# Redesigning a minibinder for a LytR/AlgR family response regulator

The target was a DNA-binding LytR/AlgR family response regulator from Novosphingobium, possibly just one domain of it.

Target sequence: MIVEDEFLVALQLEDIILDCGYEVVATVPDMASCSAICDAPAVALVDLNLRDGPTGPLIAKMLSERYGTRIIYVTANSGQIGDPAETALGVVHKPFSRAAIEDAIAYALDETRTLRRPFELQQIEQVAFARVA

Starting binder: PSPREQTLAVSRRVAEEAAAKIVRVEAAIRRRPTAGLRRRLRRYRRVREQFTALYAEVEGKPPSEPLHPSILRQAREALAFVRNDNQ

A model of the two together, with the target as the first chain:
């Protein structure tokens, strides 16, 4: 699944996923469009800031909680993740290479958790801004 | 012209130019299918679908309703993409 409001970025992500031999279950630009999803996505690529506001984190949490979807954040501004989705695996920064997305998806789909974390899939910082103890 | 009139004009042109590219790529696939040609066909179909839908959406809105500033920018970017994706 792709959560991205920039059409050409979403198109590029779709190309990469399809060329790897995977399916794109849905491509949505906002929270309102997420209500039409019928299939549980295994992996979602989520931008933090969408045209309806900073709703990317909320969509990621909903997918994580409802479906156990593994989350990869794809964004120019990783500092705004806040409280990451429980199933979040990391961040790929925009602009991204084809290889970065391919490697991140392969890592996310590895149910055995034996693949090494790709270099461009950055870990999410746990001390975002308001952590105590 | 207003941002609405510009968005309608650009969206229509994007969809028309993508449709023309679809015809050419479909003919090329019939002669010799390749993964690259099938990828281009998928891209042009997605572009046509997106901007056909955008045209209908904007046309159905009251002229007084503001459009998000990114909509016209993205339509212009897609037009440049369709025009510059010649292979």
């Amino acid at each position: 699944m792709i959560v991205e409001d920039e059409f050409l970025v979403a198109l590029q992500l779709e190309d990469i996923i399809l060329d790897c031999g995977y399916e794109v279950v849905a491509t949505v630009p906002d929270m309102a469009s997420c209500s039409a999803i019928c299939d549980a996505p295994a992996v979602a690529l989520v931008d933090l800031n969408l045209r309806d506001g900073p709703t990317g984190p909320l969509i990621a949490k909903m997918l994580s909680e409802r479906y156990g979807t593994r989350i990869i954040y794809v964004t120019a501004n990783s500092g705004q993740i806040g409280d990451p989705a429980e199933t979040a695996l990391g961040v790929v920064h925009k602009p991204f290479s084809r290889a970065a997305i391919e490697d991140a998806i392969a890592y996310a789909l590895d149910e055995t958790r034996t693949l090494r974390r790709p270099f461009e899939l950055q870990q999410i910082e746990q001390v975002a801004f308001a952590r105590v103890a | 012209p207003s941002p609405r009139e510009q968005t309608l004009a650009v969206s229509r042109r994007v969809a028309e130019e993508a449709a023309a590219k679809i015809v050419r790529v479909e003919a090329a696939i019939r002669r010799r299918p390749t993964a690259g040609l099938r990828r281009r066909l998928r891209r042009y179909r997605r572009v046509r679908e997106q901007f056909t839908a955008l045209y209908a959406e904007v046309e159905g809105k009251p002229p007084s309703e503001p459009l998000h500033p990114s909509i016209l920018r993205q339509a212009r970017e897609a037009l440049a993409f369709v025009r510059n994706d010649n292979q």

Every structure and binding effect you will meet here was predicted by computation, and none was measured.

## K61M

Let's begin in a loop of the binder, where K61 had no lasting contact with the target. The first candidate put methionine there. It ranked about level with the template, our name for the best design so far. M61 found no partner either, and although the modelled pose changed, the replacement was not kept.

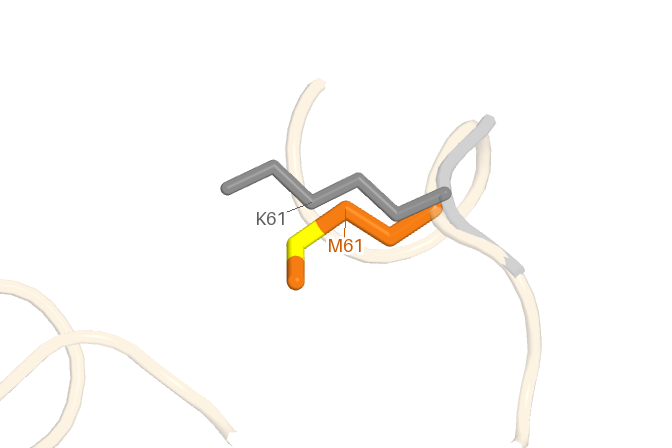
K61M with the old binder laid onto the new pose, the old side chain gray and the new one orange; target residues, blue in these close-ups, are too distant to appear. Dashes in these pictures mark polar contacts in a single prediction; the text goes by what most predictions agree on, which may be fewer bonds.

## R42M + F81D

Now to the interface. R42, on binder helix 2, formed salt bridges with the target's E14 and D15 and leaned on L18. On helix 3, F81 lay against target L8 and L11. With methionine and aspartate in their places, the candidate ranked far worse and could not be placed reliably on the target. Removing a positive charge beside acids and putting a negative one beside leucines could each explain that.

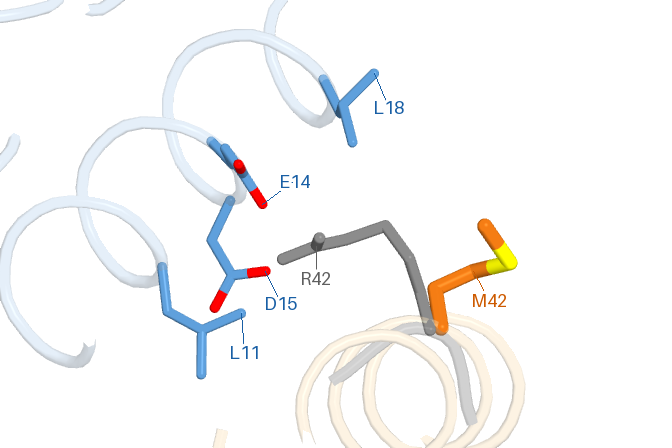
R42M laid onto the earlier design's pose, with target L11, E14, D15 and L18.

## V47I + Q50H

V47 and Q50, both on binder helix 2, touched the target's F7. This pair of replacements ranked better and became the template. H50 stayed against F7, while I47 reached both F7 and L11. Elsewhere, binder R39 let go of target D15, and binder F81 of target L11. Isoleucine's extra carbon plausibly filled the hydrophobic patch more fully, though histidine may share the credit.

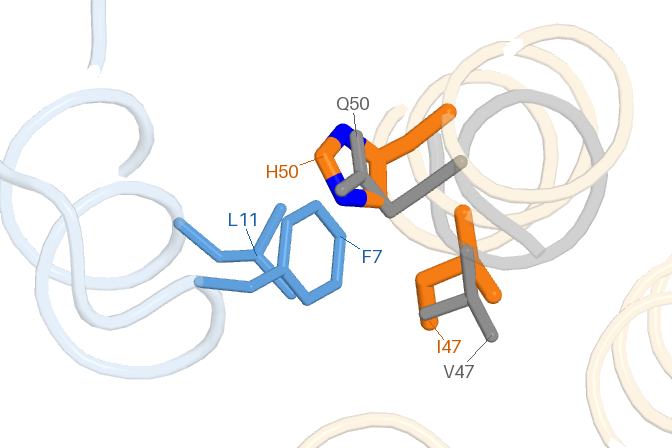
V47I and Q50H beside target F7 and L11.

## R42F + E77R + F81P

In this template, binder R42 paired with target D15 and D19 and touched L18. Binder E77 sat near a like charge, target E6, and binder F81 rested on target L8. Replacing all three gave a far worse ranking, with no trustworthy pose. Phenylalanine cannot form salt bridges, and proline tends to disrupt a helix, so we have at least two suspects.

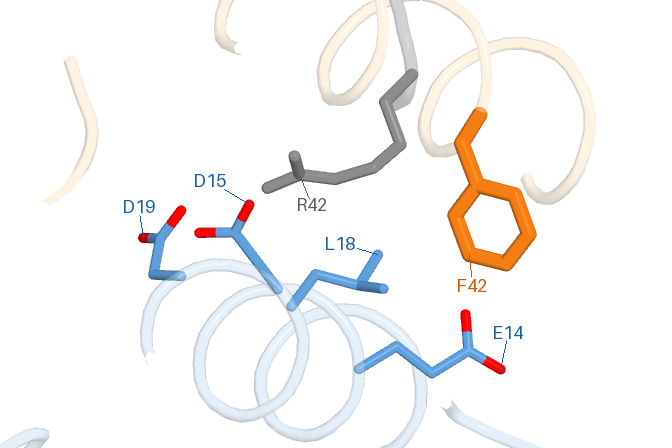
R42F with target E14, D15, L18 and D19.

## R43F + E77R

The next candidate paired that charge reversal at binder E77, beside target E6, with a replacement of R43, which touched target L11 and formed a salt bridge with D15. It ranked far worse. Notice that R77 did form a salt bridge with E6. But F43 merely rested against L11 and D15, and binder R42 slipped off target L18. Perhaps the new ion pair could not repay the loss at D15, although neither replacement was tried alone.

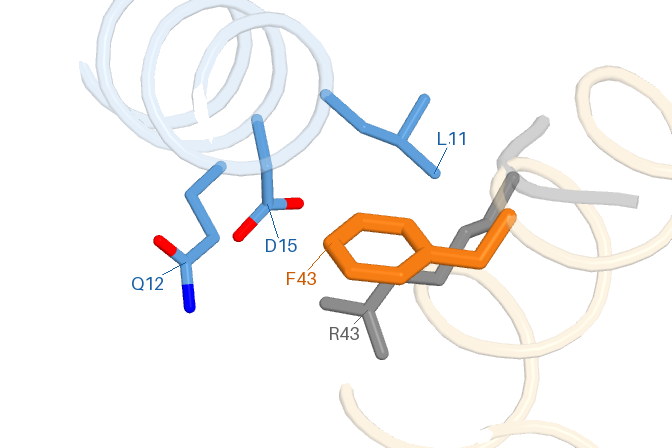
R43F next to target L11, Q12 and D15.

## R46D + I71A

Binder R46 lay along target L11 and E14, forming a salt bridge with the latter, while binder I71 just grazed target R51. Aspartate and alanine here ranked far below the template. D46 still touched L11 but now faced E14 with the same charge, and A71 was out of contact. Turning attraction into repulsion is the likelier cause.

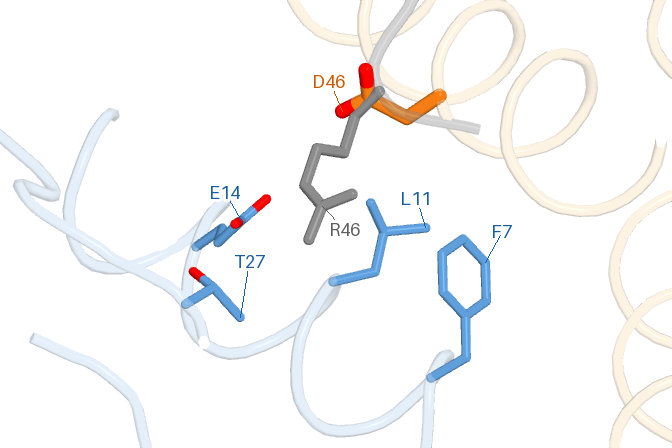
R46D among target F7, L11, E14 and T27.

## R42Q + E77V

We return to binder R42, with its salt bridges to target D15 and D19 and its contact with L18, and to binder E77, near target E6. Making both neutral ranked far worse, and the predicted complex was too uncertain to read. Methionine, phenylalanine and glutamine at 42 had now all accompanied this result. That points to a need for positive charge, though each came with other replacements.

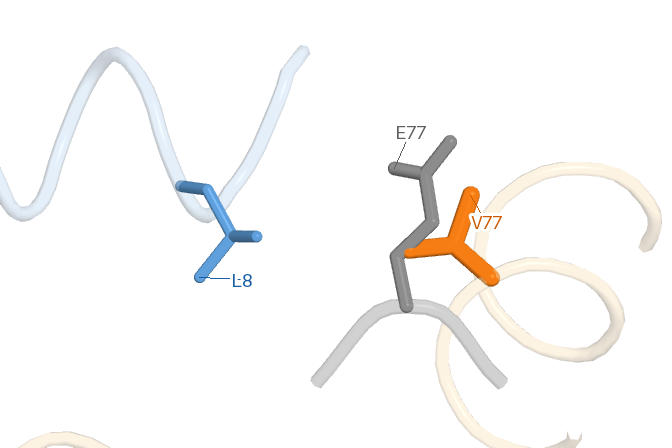
E77V laid onto the earlier design's pose, with target L8.

## V23A + I71F + A78T

Here the old binder residues did little at the interface. V23 on helix 1 and A78 on helix 3 had no regular target partner, and I71 only brushed target R51. The candidate ranked better, so all three replacements went forward. T78 met target F7 and L8, and binder H68 gained a hydrogen bond to the backbone of target R51. A23 stayed out of contact, and F71 remained marginal. Threonine's added reach toward the hydrophobic patch is an appealing explanation, but we cannot isolate it.

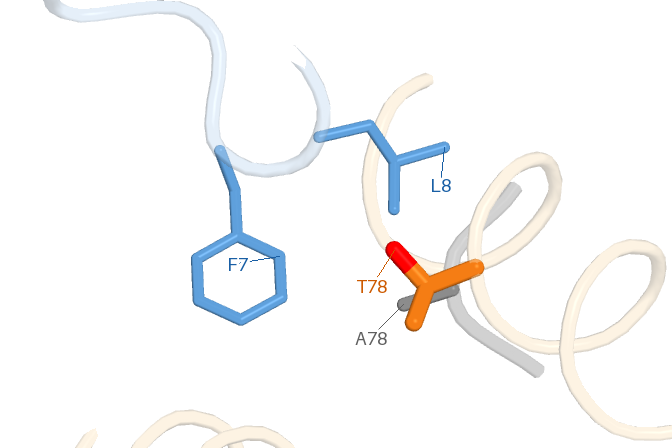
A78T beside target F7 and L8.

## R43K + H50N

Next came lysine for binder R43, which touched target L11 and paired with D15, and asparagine for binder H50, which lay against target F7. The ranking was essentially unchanged, and the template stayed. K43 kept L11 without the salt bridge, and N50 kept F7. So that particular bridge seemed dispensable, at least while a positive charge remained nearby. The earlier trouble with F43 may have had more to do with charge or shape.

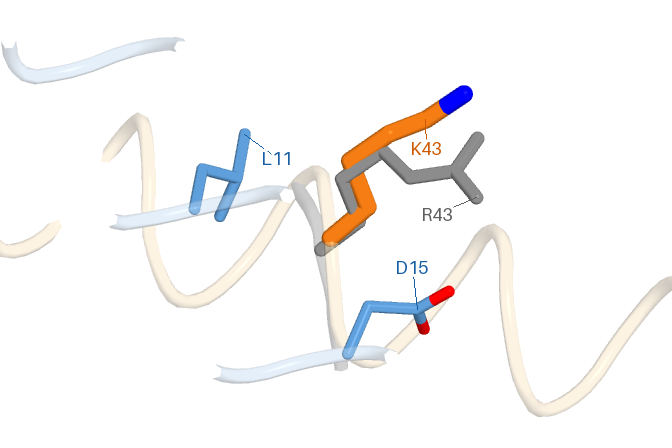
R43K with target L11 and D15.

## P1S + E65D

Both P1 and E65 sat in binder loops, without any persistent target contact. Serine and aspartate there ranked better and gave us a new template. Neither new residue engaged the target, although binder R39 regained its contact with target D15. The contacts do not really explain this gain.

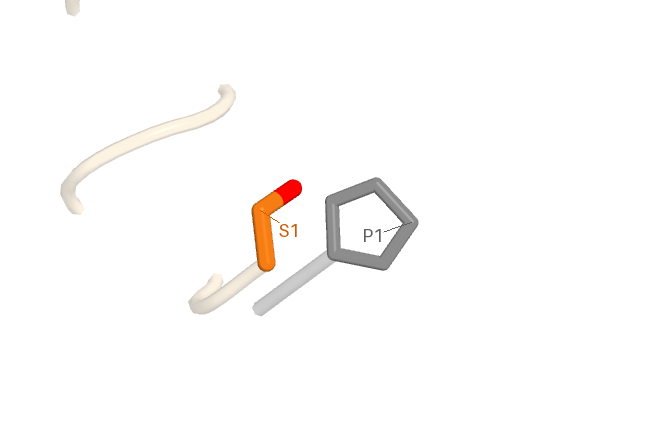
P1S, with no target residue near enough to be drawn.

## R46H + F71D + Q74H

Binder R46 now touched target F7, L11 and E14, with its salt bridge to E14 intact. Binder F71 skimmed target R51, and binder Q74 hydrogen-bonded to the target backbone at D5 and F7 while touching E6. After these three replacements, the candidate ranked far worse.

H46 kept L11, lost F7 and offered E14 a hydrogen bond in place of the salt bridge. H74 retained the backbone bond to D5 but simply rested against F7, and D71 made no contact. Histidine probably matched neither arginine's reach and charge nor glutamine's bonding geometry.

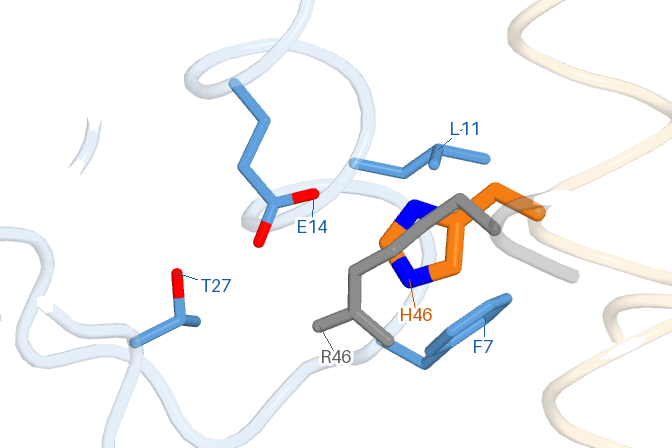
R46H surrounded by target F7, L11, E14 and T27.

## R39K + H50A + T78I

Binder R39 touched target D15 and paired with D19, close to the positive target R98. Binder H50 and T78 both contacted target F7. Lysine, alanine and isoleucine at these sites ranked far worse. Yet look at what survived: K39 kept the D19 salt bridge, still near R98, A50 touched F7, and I78 touched F7 and L8. The contacts leave the drop unexplained, though a looser fit at 50 or crowding at 78 is possible.

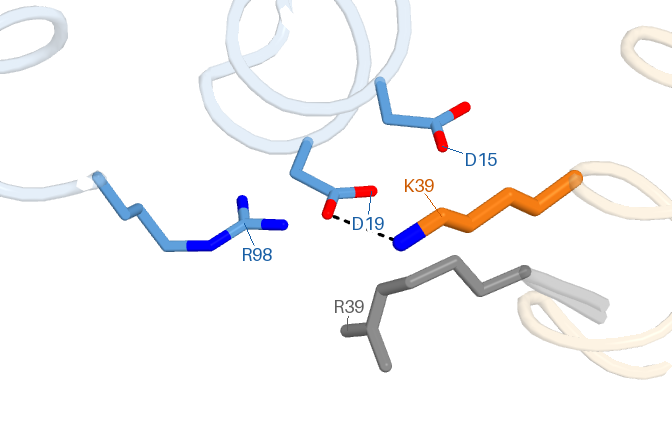
R39K near target D15, D19 and R98.

## H68L

This candidate changed only H68 on binder helix 3, which lay against target R51 and hydrogen-bonded to its backbone. Leucine ranked better and was carried forward. L68 had no stable target contact, but its neighbor, binder L67, now settled against R51. Evidently the hydrogen bond was not essential. Leucine may have steadied the helix or allowed L67 a better position.

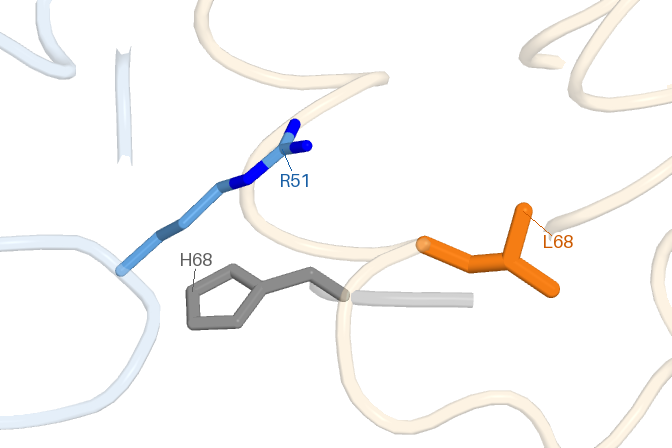
H68L with target R51.

## H50R + L67F + Q74E

In the binder, H50 touched target F7, L67 touched target R51, and Q74 held the target backbone at D5 and F7 while contacting E6. Changing all three ranked far worse.

R50 kept F7 but brought a positive charge near target R51, which F67 hardly reached. E74 touched F7 without either backbone bond. Binder R73 also lost its salt bridge to target E6, binder E77 moved away from E6, and binder R39 loosened against target D19. Glutamate lacks glutamine's hydrogen-bond donor and adds charge beside an acidic loop, so it is a plausible contributor.

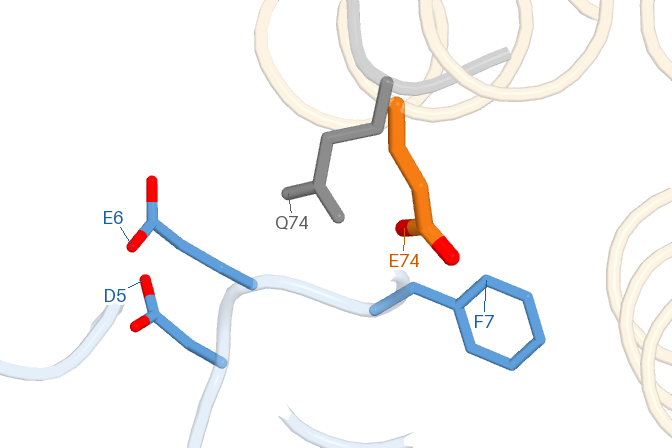
Q74E beside target D5, E6 and F7.

## L68P + F71D

Binder L68 had no regular target contact, and binder F71 had only a glancing one with target R51. With proline and aspartate, the candidate ranked worse. Neither new side chain engaged the target, and binder L67 lost hold of R51. Proline may have distorted this end of helix 3, or the loss of the aromatic ring may have weakened the local packing.

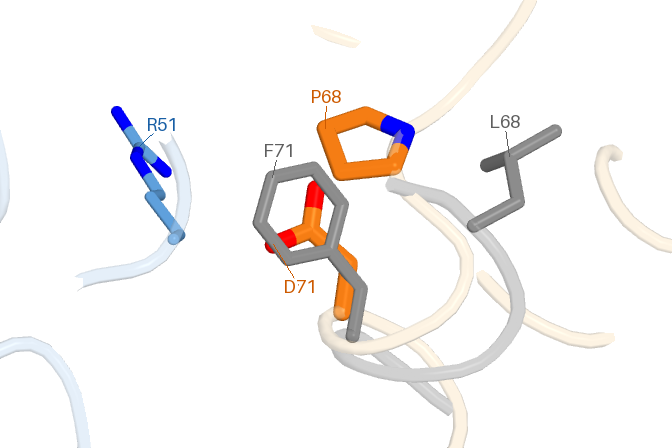
F71D and L68P with target R51.

## H50F

Binder H50 rested against target F7, and this candidate changed it alone, to phenylalanine. It ranked far worse, with no dependable pose. You might expect two phenyl rings to pair well, but the predictions had accepted glutamine, histidine and asparagine here, all polar. The site may need that polarity or lack room for the larger ring.

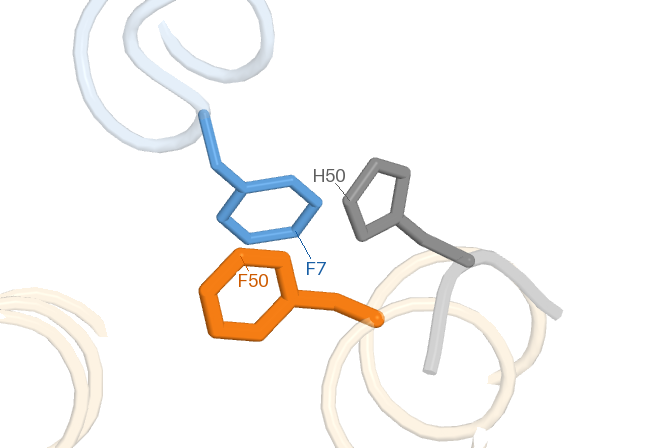
H50F next to target F7.

## What this target wants from a binder

The best design overall was the template produced by H68L. It carried P1S + V23A + V47I + Q50H + E65D + H68L + I71F + A78T, ranked far better than the start and had a confidently predicted interface.

Final binder: SSPREQTLAVSRRVAEEAAAKIARVEAAIRRRPTAGLRRRLRRYRRIREHFTALYAEVEGKPPSDPLLPSFLRQARETLAFVRNDNQ

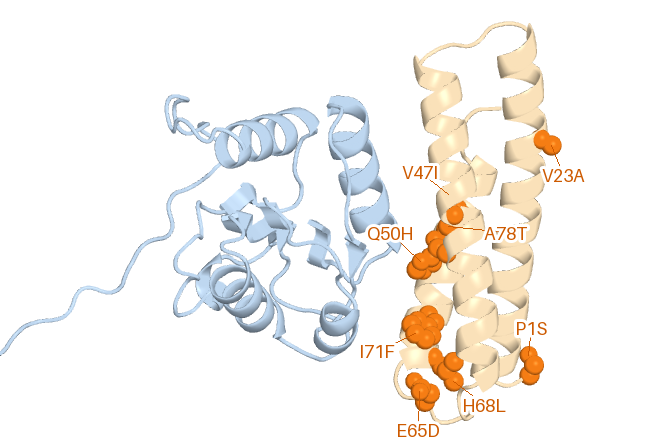
The final complex, with the target pale blue, the binder pale orange and the side chains that differ from the start as orange spheres.

So what should you take away? The predictions favored positive side chains at binder positions 39, 42, 43 and 46, facing the target's acidic E14, D15 and D19. Arginine looked safest, especially at 42 and 46, while lysine was tolerated at 43.

They also favored close-fitting cover for target F7, L8 and L11, supplied by binder I47, F51, T78 and F81, with a modest, neutral polar residue at 50. At the target's loops, the preferred design used binder Q74 to hydrogen-bond to the backbone of D5 and F7, R73 to pair with E6, and L67 to rest against R51. Just beside that last contact, leucine beat histidine at binder position 68.

The clearest thing to avoid was phenylalanine at binder position 50. The other cautions came from combined replacements and are less certain: the predictions disfavored removing the positive charge at 42, 43 or 46, replacing Q74, and putting proline or aspartate in place of hydrophobic residues on helix 3.